User: The target is Arabidopsis thaliana mitotic checkpoint protein BUB3.3: MSGDRLEFENPIEDAVSRLRFSPQSNNLLVASWDSYLRLYDVESSSLSLELNSQAALLDCCFENESTSFTSGSDGFIRRYDLNAGTVDTIGRHDDISTSIVYSYEKGEVISTGFDEKIKFWDTRQRESLVFSTDAGGAVGCVTVSGNNLVVCVDASMHIYDLRNLDEAFQSYASQVEVPIRCITSVPYSRGYAVGSVDGRVAVDFPNTSCSSEIKYSFRCHPKSRNGRLDGVCINAIEFSPCGSGTFVTGDNEGYVISWNAKSRRRLNELPRYSNSIASLAFDHTGELLAIASSHTYQDAKEKEEAPQVFIHRL

The starting nanobody, numbered sequentially along its chain, is: QVQLQESGGGLVQPGGSLRLSCAASGGTFSSYAMSWVRQAPGEGREWVSSISWSGRFTFYADSVKGRFTIARDNVKNTLYLLMDSLKSDDTAVYYCAKHRYGFPWAQFDHWGQGTQVTVSS

The two are predicted to dock like this:
Amino acid sequence: MSGDRLEFENPIEDAVSRLRFSPQSNNLLVASWDSYLRLYDVESSSLSLELNSQAALLDCCFENESTSFTSGSDGFIRRYDLNAGTVDTIGRHDDISTSIVYSYEKGEVISTGFDEKIKFWDTRQRESLVFSTDAGGAVGCVTVSGNNLVVCVDASMHIYDLRNLDEAFQSYASQVEVPIRCITSVPYSRGYAVGSVDGRVAVDFPNTSCSSEIKYSFRCHPKSRNGRLDGVCINAIEFSPCGSGTFVTGDNEGYVISWNAKSRRRLNELPRYSNSIASLAFDHTGELLAIASSHTYQDAKEKEEAPQVFIHRL
Amino acid sequence: QVQLQESGGGLVQPGGSLRLSCAASGGTFSSYAMSWVRQAPGEGREWVSSISWSGRFTFYADSVKGRFTIARDNVKNTLYLLMDSLKSDDTAVYYCAKHRYGFPWAQFDHWGQGTQVTVSS
């Protein structure tokens, strides 16, 4: 296992669902099924706060250094005042809320859920819900980049233009042809990288007119290298912010692997972690990688160690 | 303390139908996901179907897709399994199980006592 393990005042008692670095600092959010949202200052190696909620947290995001949000198993969207150490509810989905992201272009929080809705929340207004539209299915994962929102439904990417939400979304079938488990934007193009439930990565370029932007896919674990790793779910995929084309994948067997999307080469593999890789996050400089070694499903046949969070210096 | 009680099992001919029920008490039924799990004689437990806390999202094992329907009634605190086109391979004790949270990939924390379903001519 690589990196420095973080310590918490209240030990993490259940799965880590999401890690997020602040876009402006080395503050790290840790969302957990144990209902706590935790804020860790990686620069000072200290826990800043732990805020209890009343449901398993499934995703989190920063608005800014003082405000964050979570989505939860009960469908509630919660706002956290990171300075005052308080939490309140701003709204709800009619079923599980699986994902939450912040759009700096719109100044809005965007949440998705199993009620097949995409909901938009304006943090500047007391009546927070400002727009709702159909996702076209149960949303598995999302990403936002500039004016584009992409929600994944099964093997498809549903692409929304945030400047024109009255228009129907564009549906783009991923090369993996199986459910998409994770998605991230390619930082130097209009492309997207996805990880599938069956261990594949695809890089797609919807609506590209650039002939050099050619889609491709591959398996994270070639069969000849280890046939037992065929079909291992890719739980996390994240690009380094530095523009080199470096990205990382985390899978259900505890492997963190780095790749270069421009050269299409496998770069490095960290020593295997004891649990599945549930989440990955780069800090804003690309010098730090946060790694959640945590179960992603509760299976009575598997007895994994307690969830842990590591900081790996690149 | 959550308590779960199955009913509706019995003997049925191949191609027949049964409806299983699972009555829940002692908690807030609408706050958690539910599943059906079965166990044939001499076999391990096999997951059959799951449903989210609101009932809007359902999941099925490949072996039962198109034949079984899971549903819940959050007013009556009852989980159902409608089984159609039954085969001899469906013979098992059927358990309802409570997930810890409102989503069906969370850990099971309570089980019913089970109801026997037997499919034979």

Expert: All structures and binding outcomes here are predictions, not measurements.

User: What does the first step do, swapping the nanobody's phenylalanine 57 to isoleucine and tyrosine 101 to alanine?

Expert: Computed binding goes down sharply. Phe57 originally rests against target Phe114 and Ala138, while Tyr101 hydrogen-bonds to target Asp14 and the Trp33 backbone. Alanine cannot make those bonds, but the variant has no reliable placement, and neither swap can be blamed alone.

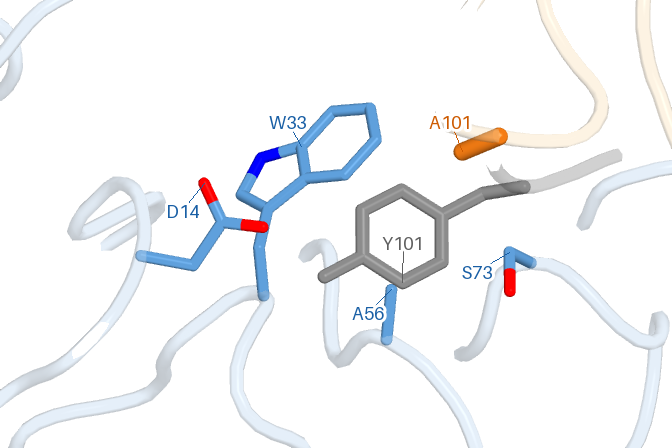
Tyrosine 101 to alanine, with the old side chain gray, the new one orange, and target Asp14, Trp33, Ala56 and Ser73 blue. These views use one predicted model apiece and draw its polar contacts as dashes; the discussion ignores those that don't recur across predictions.

User: What about serine 52 to arginine?

Expert: Against the start, computed binding goes far down. Ser52 hydrogen-bonds to target Asp95, whereas the arginine variant docks uncertainly. Arginine is probably too large here, despite its complementary charge.

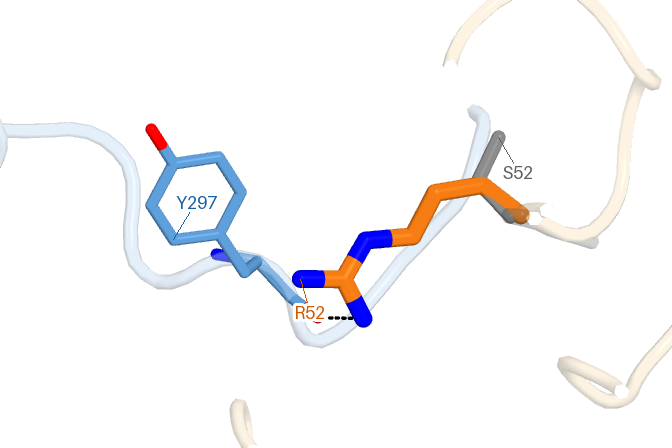
Serine 52 to arginine near target Tyr297, with the old binder laid onto the new pose.

User: And serine 54 to tyrosine?

Expert: Computed binding goes down steeply, so the start stays. Ser54 also hydrogen-bonds to target Asp95. With tyrosine, no dependable arrangement emerges, suggesting that a bulky ring cannot replace this short polar contact.

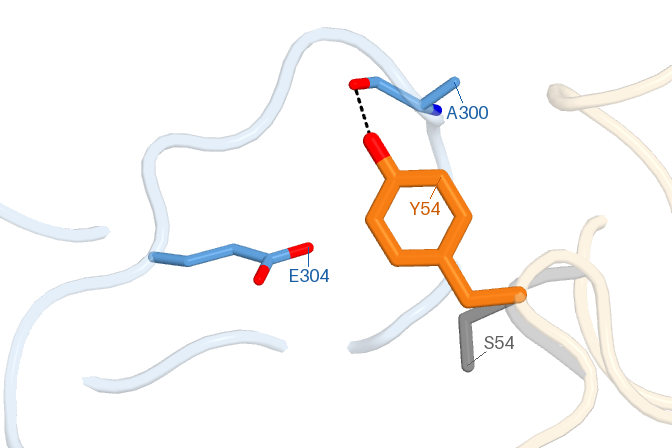
Serine 54 to tyrosine near target Ala300 and Glu304, with the old binder overlaid on the new pose.

User: What if arginine 100 to lysine accompanies glutamine 107 to arginine?

Expert: Computed binding goes up, making this the best design so far. Lys100 preserves the salt bridge to target Asp14. Where Gln107 touches target Gln298, Arg107 forms a salt bridge with target Glu304. That added charge pair plausibly helps, though this step does not separate the swaps. Both carry forward.

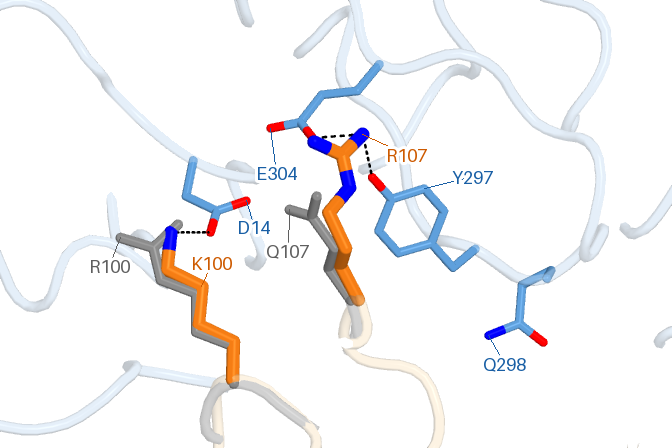
Arginine 100 to lysine and glutamine 107 to arginine, with target Asp14, Tyr297, Gln298 and Glu304.

User: How does phenylalanine 57 to histidine fare?

Expert: It sends computed binding far down. Histidine keeps the contacts with target Phe114 and Ala138 and adds a hydrogen bond to the Phe114 backbone. However, binder Trp53 and Tyr101 lose their hydrogen bonds to target Ser73 and Asp14, respectively, which may outweigh the local gain.

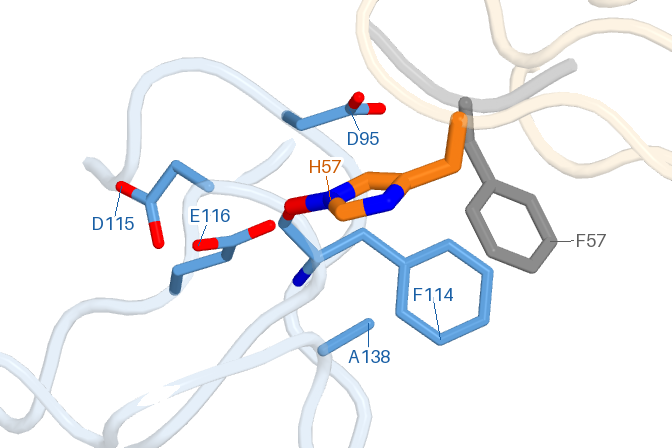
Phenylalanine 57 to histidine, with target Phe114, Glu116 and Ala138.

User: And serine 54 to asparagine?

Expert: Computed binding goes down heavily. Serine's hydrogen bond to target Asp95 gives way to an uncertain complex. As with tyrosine, size may be the problem, even for a polar replacement.

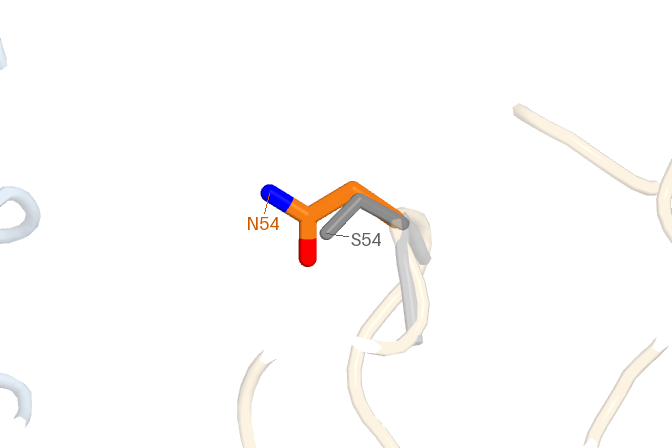
Serine 54 to asparagine, with the old binder laid onto the new pose.

User: What happens with arginine 107 to leucine?

Expert: Computed binding goes down sharply. Leucine cannot keep the salt bridge to target Glu304, and the nanobody finds no convincing position. This acidic patch seems to prefer a polar partner.

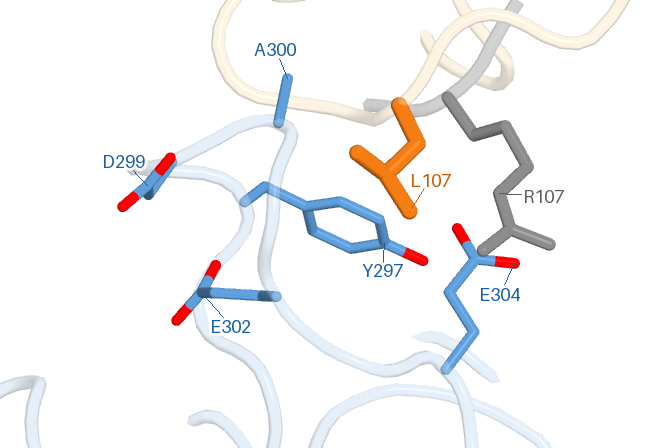
Arginine 107 to leucine, with target Tyr297, Asp299, Glu302 and Glu304.

User: What about serine 52 to leucine plus arginine 107 to glutamine?

Expert: Computed binding goes down, and the nanobody sits differently. Leu52 lies against target Tyr297 instead of bonding to Asp95. Position 107 trades target Glu304 for a hydrogen bond to Asp154 and contact with Pro179. Either swap could contribute.

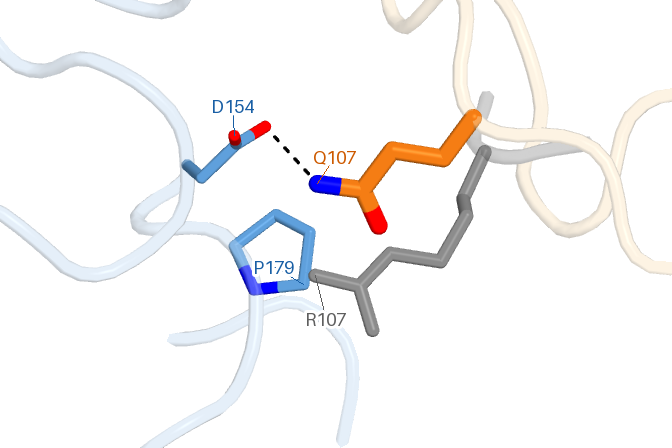
Arginine 107 to glutamine near target Asp154 and Pro179, with the old binder overlaid on the new pose.

User: And tryptophan 105 to phenylalanine?

Expert: This step takes computed binding far down. Trp105 touches both target Trp33 and Phe114, while the variant cannot be placed reliably. The smaller ring may fail to span them.

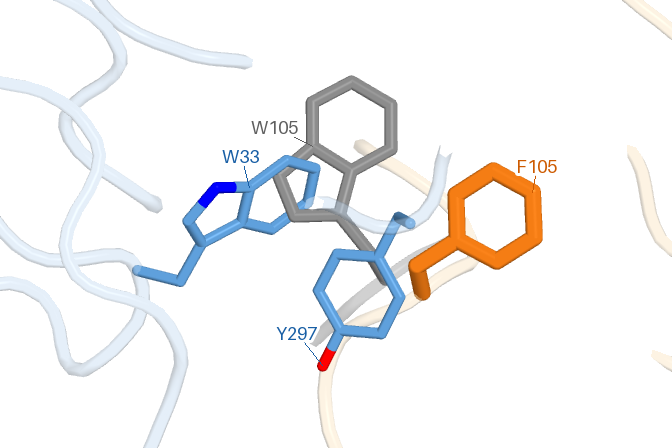
Tryptophan 105 to phenylalanine near target Trp33 and Tyr297, with the old binder laid onto the new pose.

User: What does phenylalanine 57 to alanine do?

Expert: Computed binding goes up greatly, and the swap joins the best design so far. Alanine gives up target Ala138 but still touches Phe114, which binder Phe59 now also reaches. Binder Arg56 gains hydrogen bonds with target Asp94 and Asp95. A small side chain may let its neighbors settle closer.

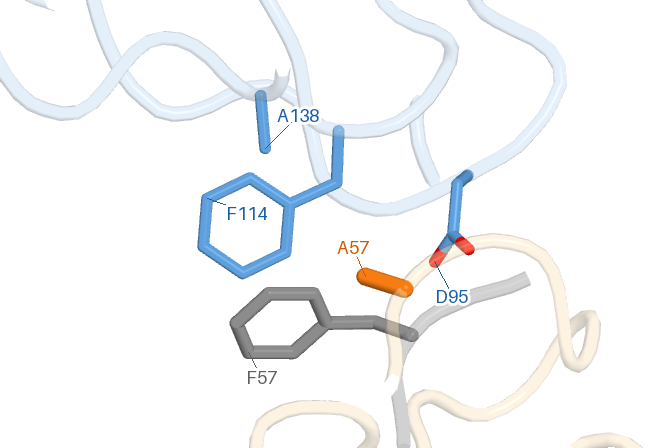
Phenylalanine 57 to alanine, with target Asp95, Phe114 and Ala138.

User: How about phenylalanine 103 to methionine?

Expert: Computed binding holds about level, so Phe103 stays. Methionine retains contact with target Trp33, Ala56, Leu58 and Ser73 but loses Ile96. A flexible hydrophobic chain apparently substitutes for the ring.

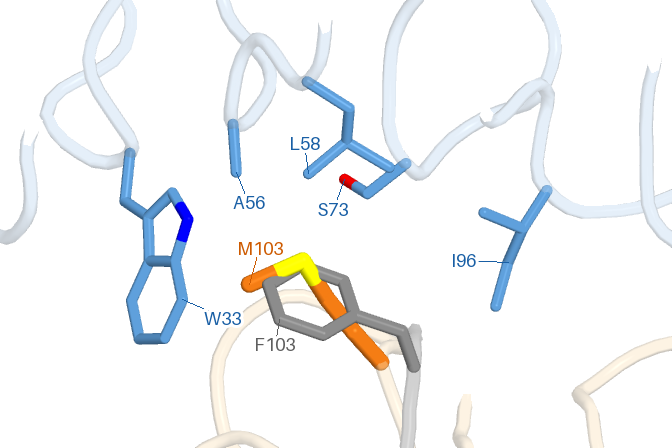
Phenylalanine 103 to methionine, with target Trp33, Ala56, Leu58, Ser73 and Ile96.

User: And histidine 99 to glutamine?

Expert: Computed binding goes down. Neither residue touches the target consistently. Contacts shift elsewhere, with binder Trp53 losing its hydrogen bond to target Asp95, but they do not clearly explain the result.

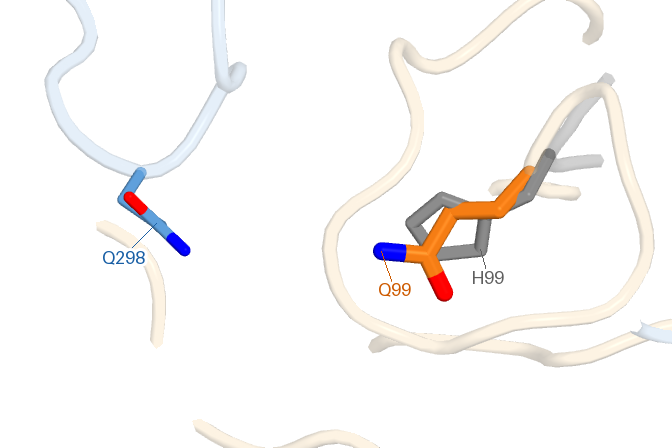
Histidine 99 to glutamine, with target Gln298.

User: What comes of phenylalanine 103 to isoleucine?

Expert: Computed binding goes up slightly, and the swap is kept. Of the ring's target partners, isoleucine retains only Trp33 and Ser73. Meanwhile, binder Ser54 and Tyr101 gain backbone hydrogen bonds to target Asp95 and Ser73, respectively, and binder Pro104 meets target Phe114. These gains may narrowly offset the reduced packing and some hydrogen bonds lost elsewhere.

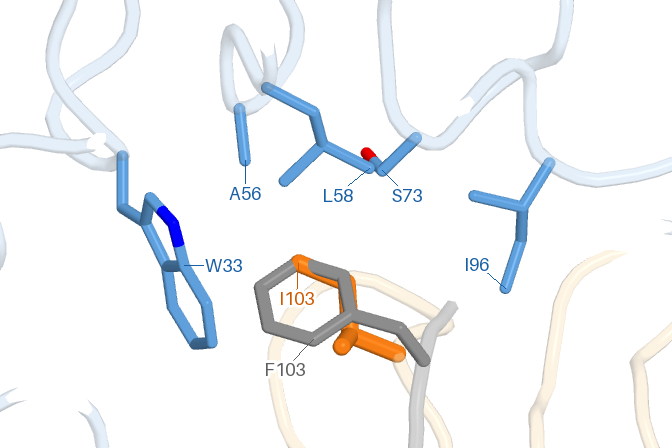
Phenylalanine 103 to isoleucine, with target Trp33, Ala56, Leu58, Ser73 and Ile96.

User: And tryptophan 53 to glutamate?

Expert: That brings computed binding down. Trp53 hydrogen-bonds to the target's Ser73 backbone and lies across Asp74, Asp94, Asp95 and Ile96. Glutamate loses these contacts and puts a negative charge near target Asp95, probably causing repulsion.

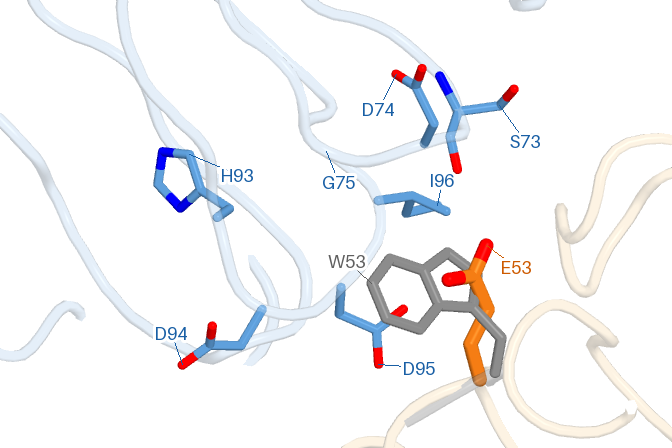
Tryptophan 53 to glutamate, with target Ser73, Asp74, Asp94, Asp95 and Ile96.

User: Which design is best overall?

Expert: The one carrying Ala57, Lys100, Ile103 and Arg107, with computed binding far above the start: QVQLQESGGGLVQPGGSLRLSCAASGGTFSSYAMSWVRQAPGEGREWVSSISWSGRATFYADSVKGRFTIARDNVKNTLYLLMDSLKSDDTAVYYCAKHKYGIPWARFDHWGQGTQVTVSS

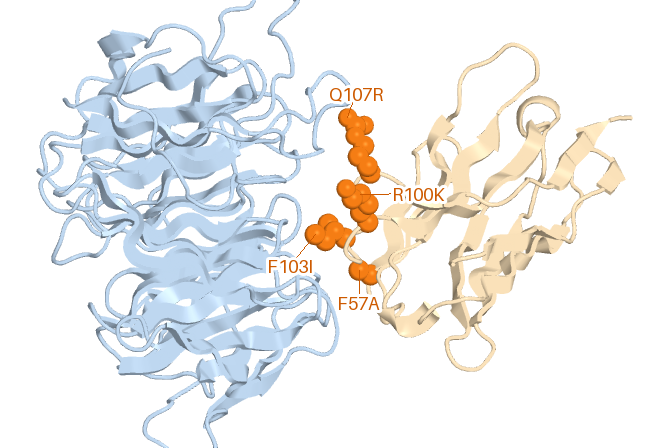
The final complex, with the target pale blue, the binder pale orange, and side chains differing from the start as orange spheres.

User: What does this target want from a binder?

Expert: The predictions favor polar and positive partners for its acidic residues. In the nanobody's CDR2 loop, that means small hydrogen-bonding side chains, Ser52 and Ser54, facing target Asp95, with the broad ring of Trp53 alongside. In CDR3, Lys100 and Tyr101 engage target Asp14, and Arg107 pairs with target Glu304.

They also favor hydrophobic cover for target Trp33 and Phe114: a large Trp105 spanning both, a nonpolar residue at 103 that need not be aromatic, and a small Ala57 sharing Phe114 with binder Phe59.

On the binder, they disfavor larger side chains at 52 or 54, negative charge at 53, histidine at 57, a smaller ring at 105 and leucine at 107. They also prefer histidine to glutamine at 99, although neither makes steady contact with the target.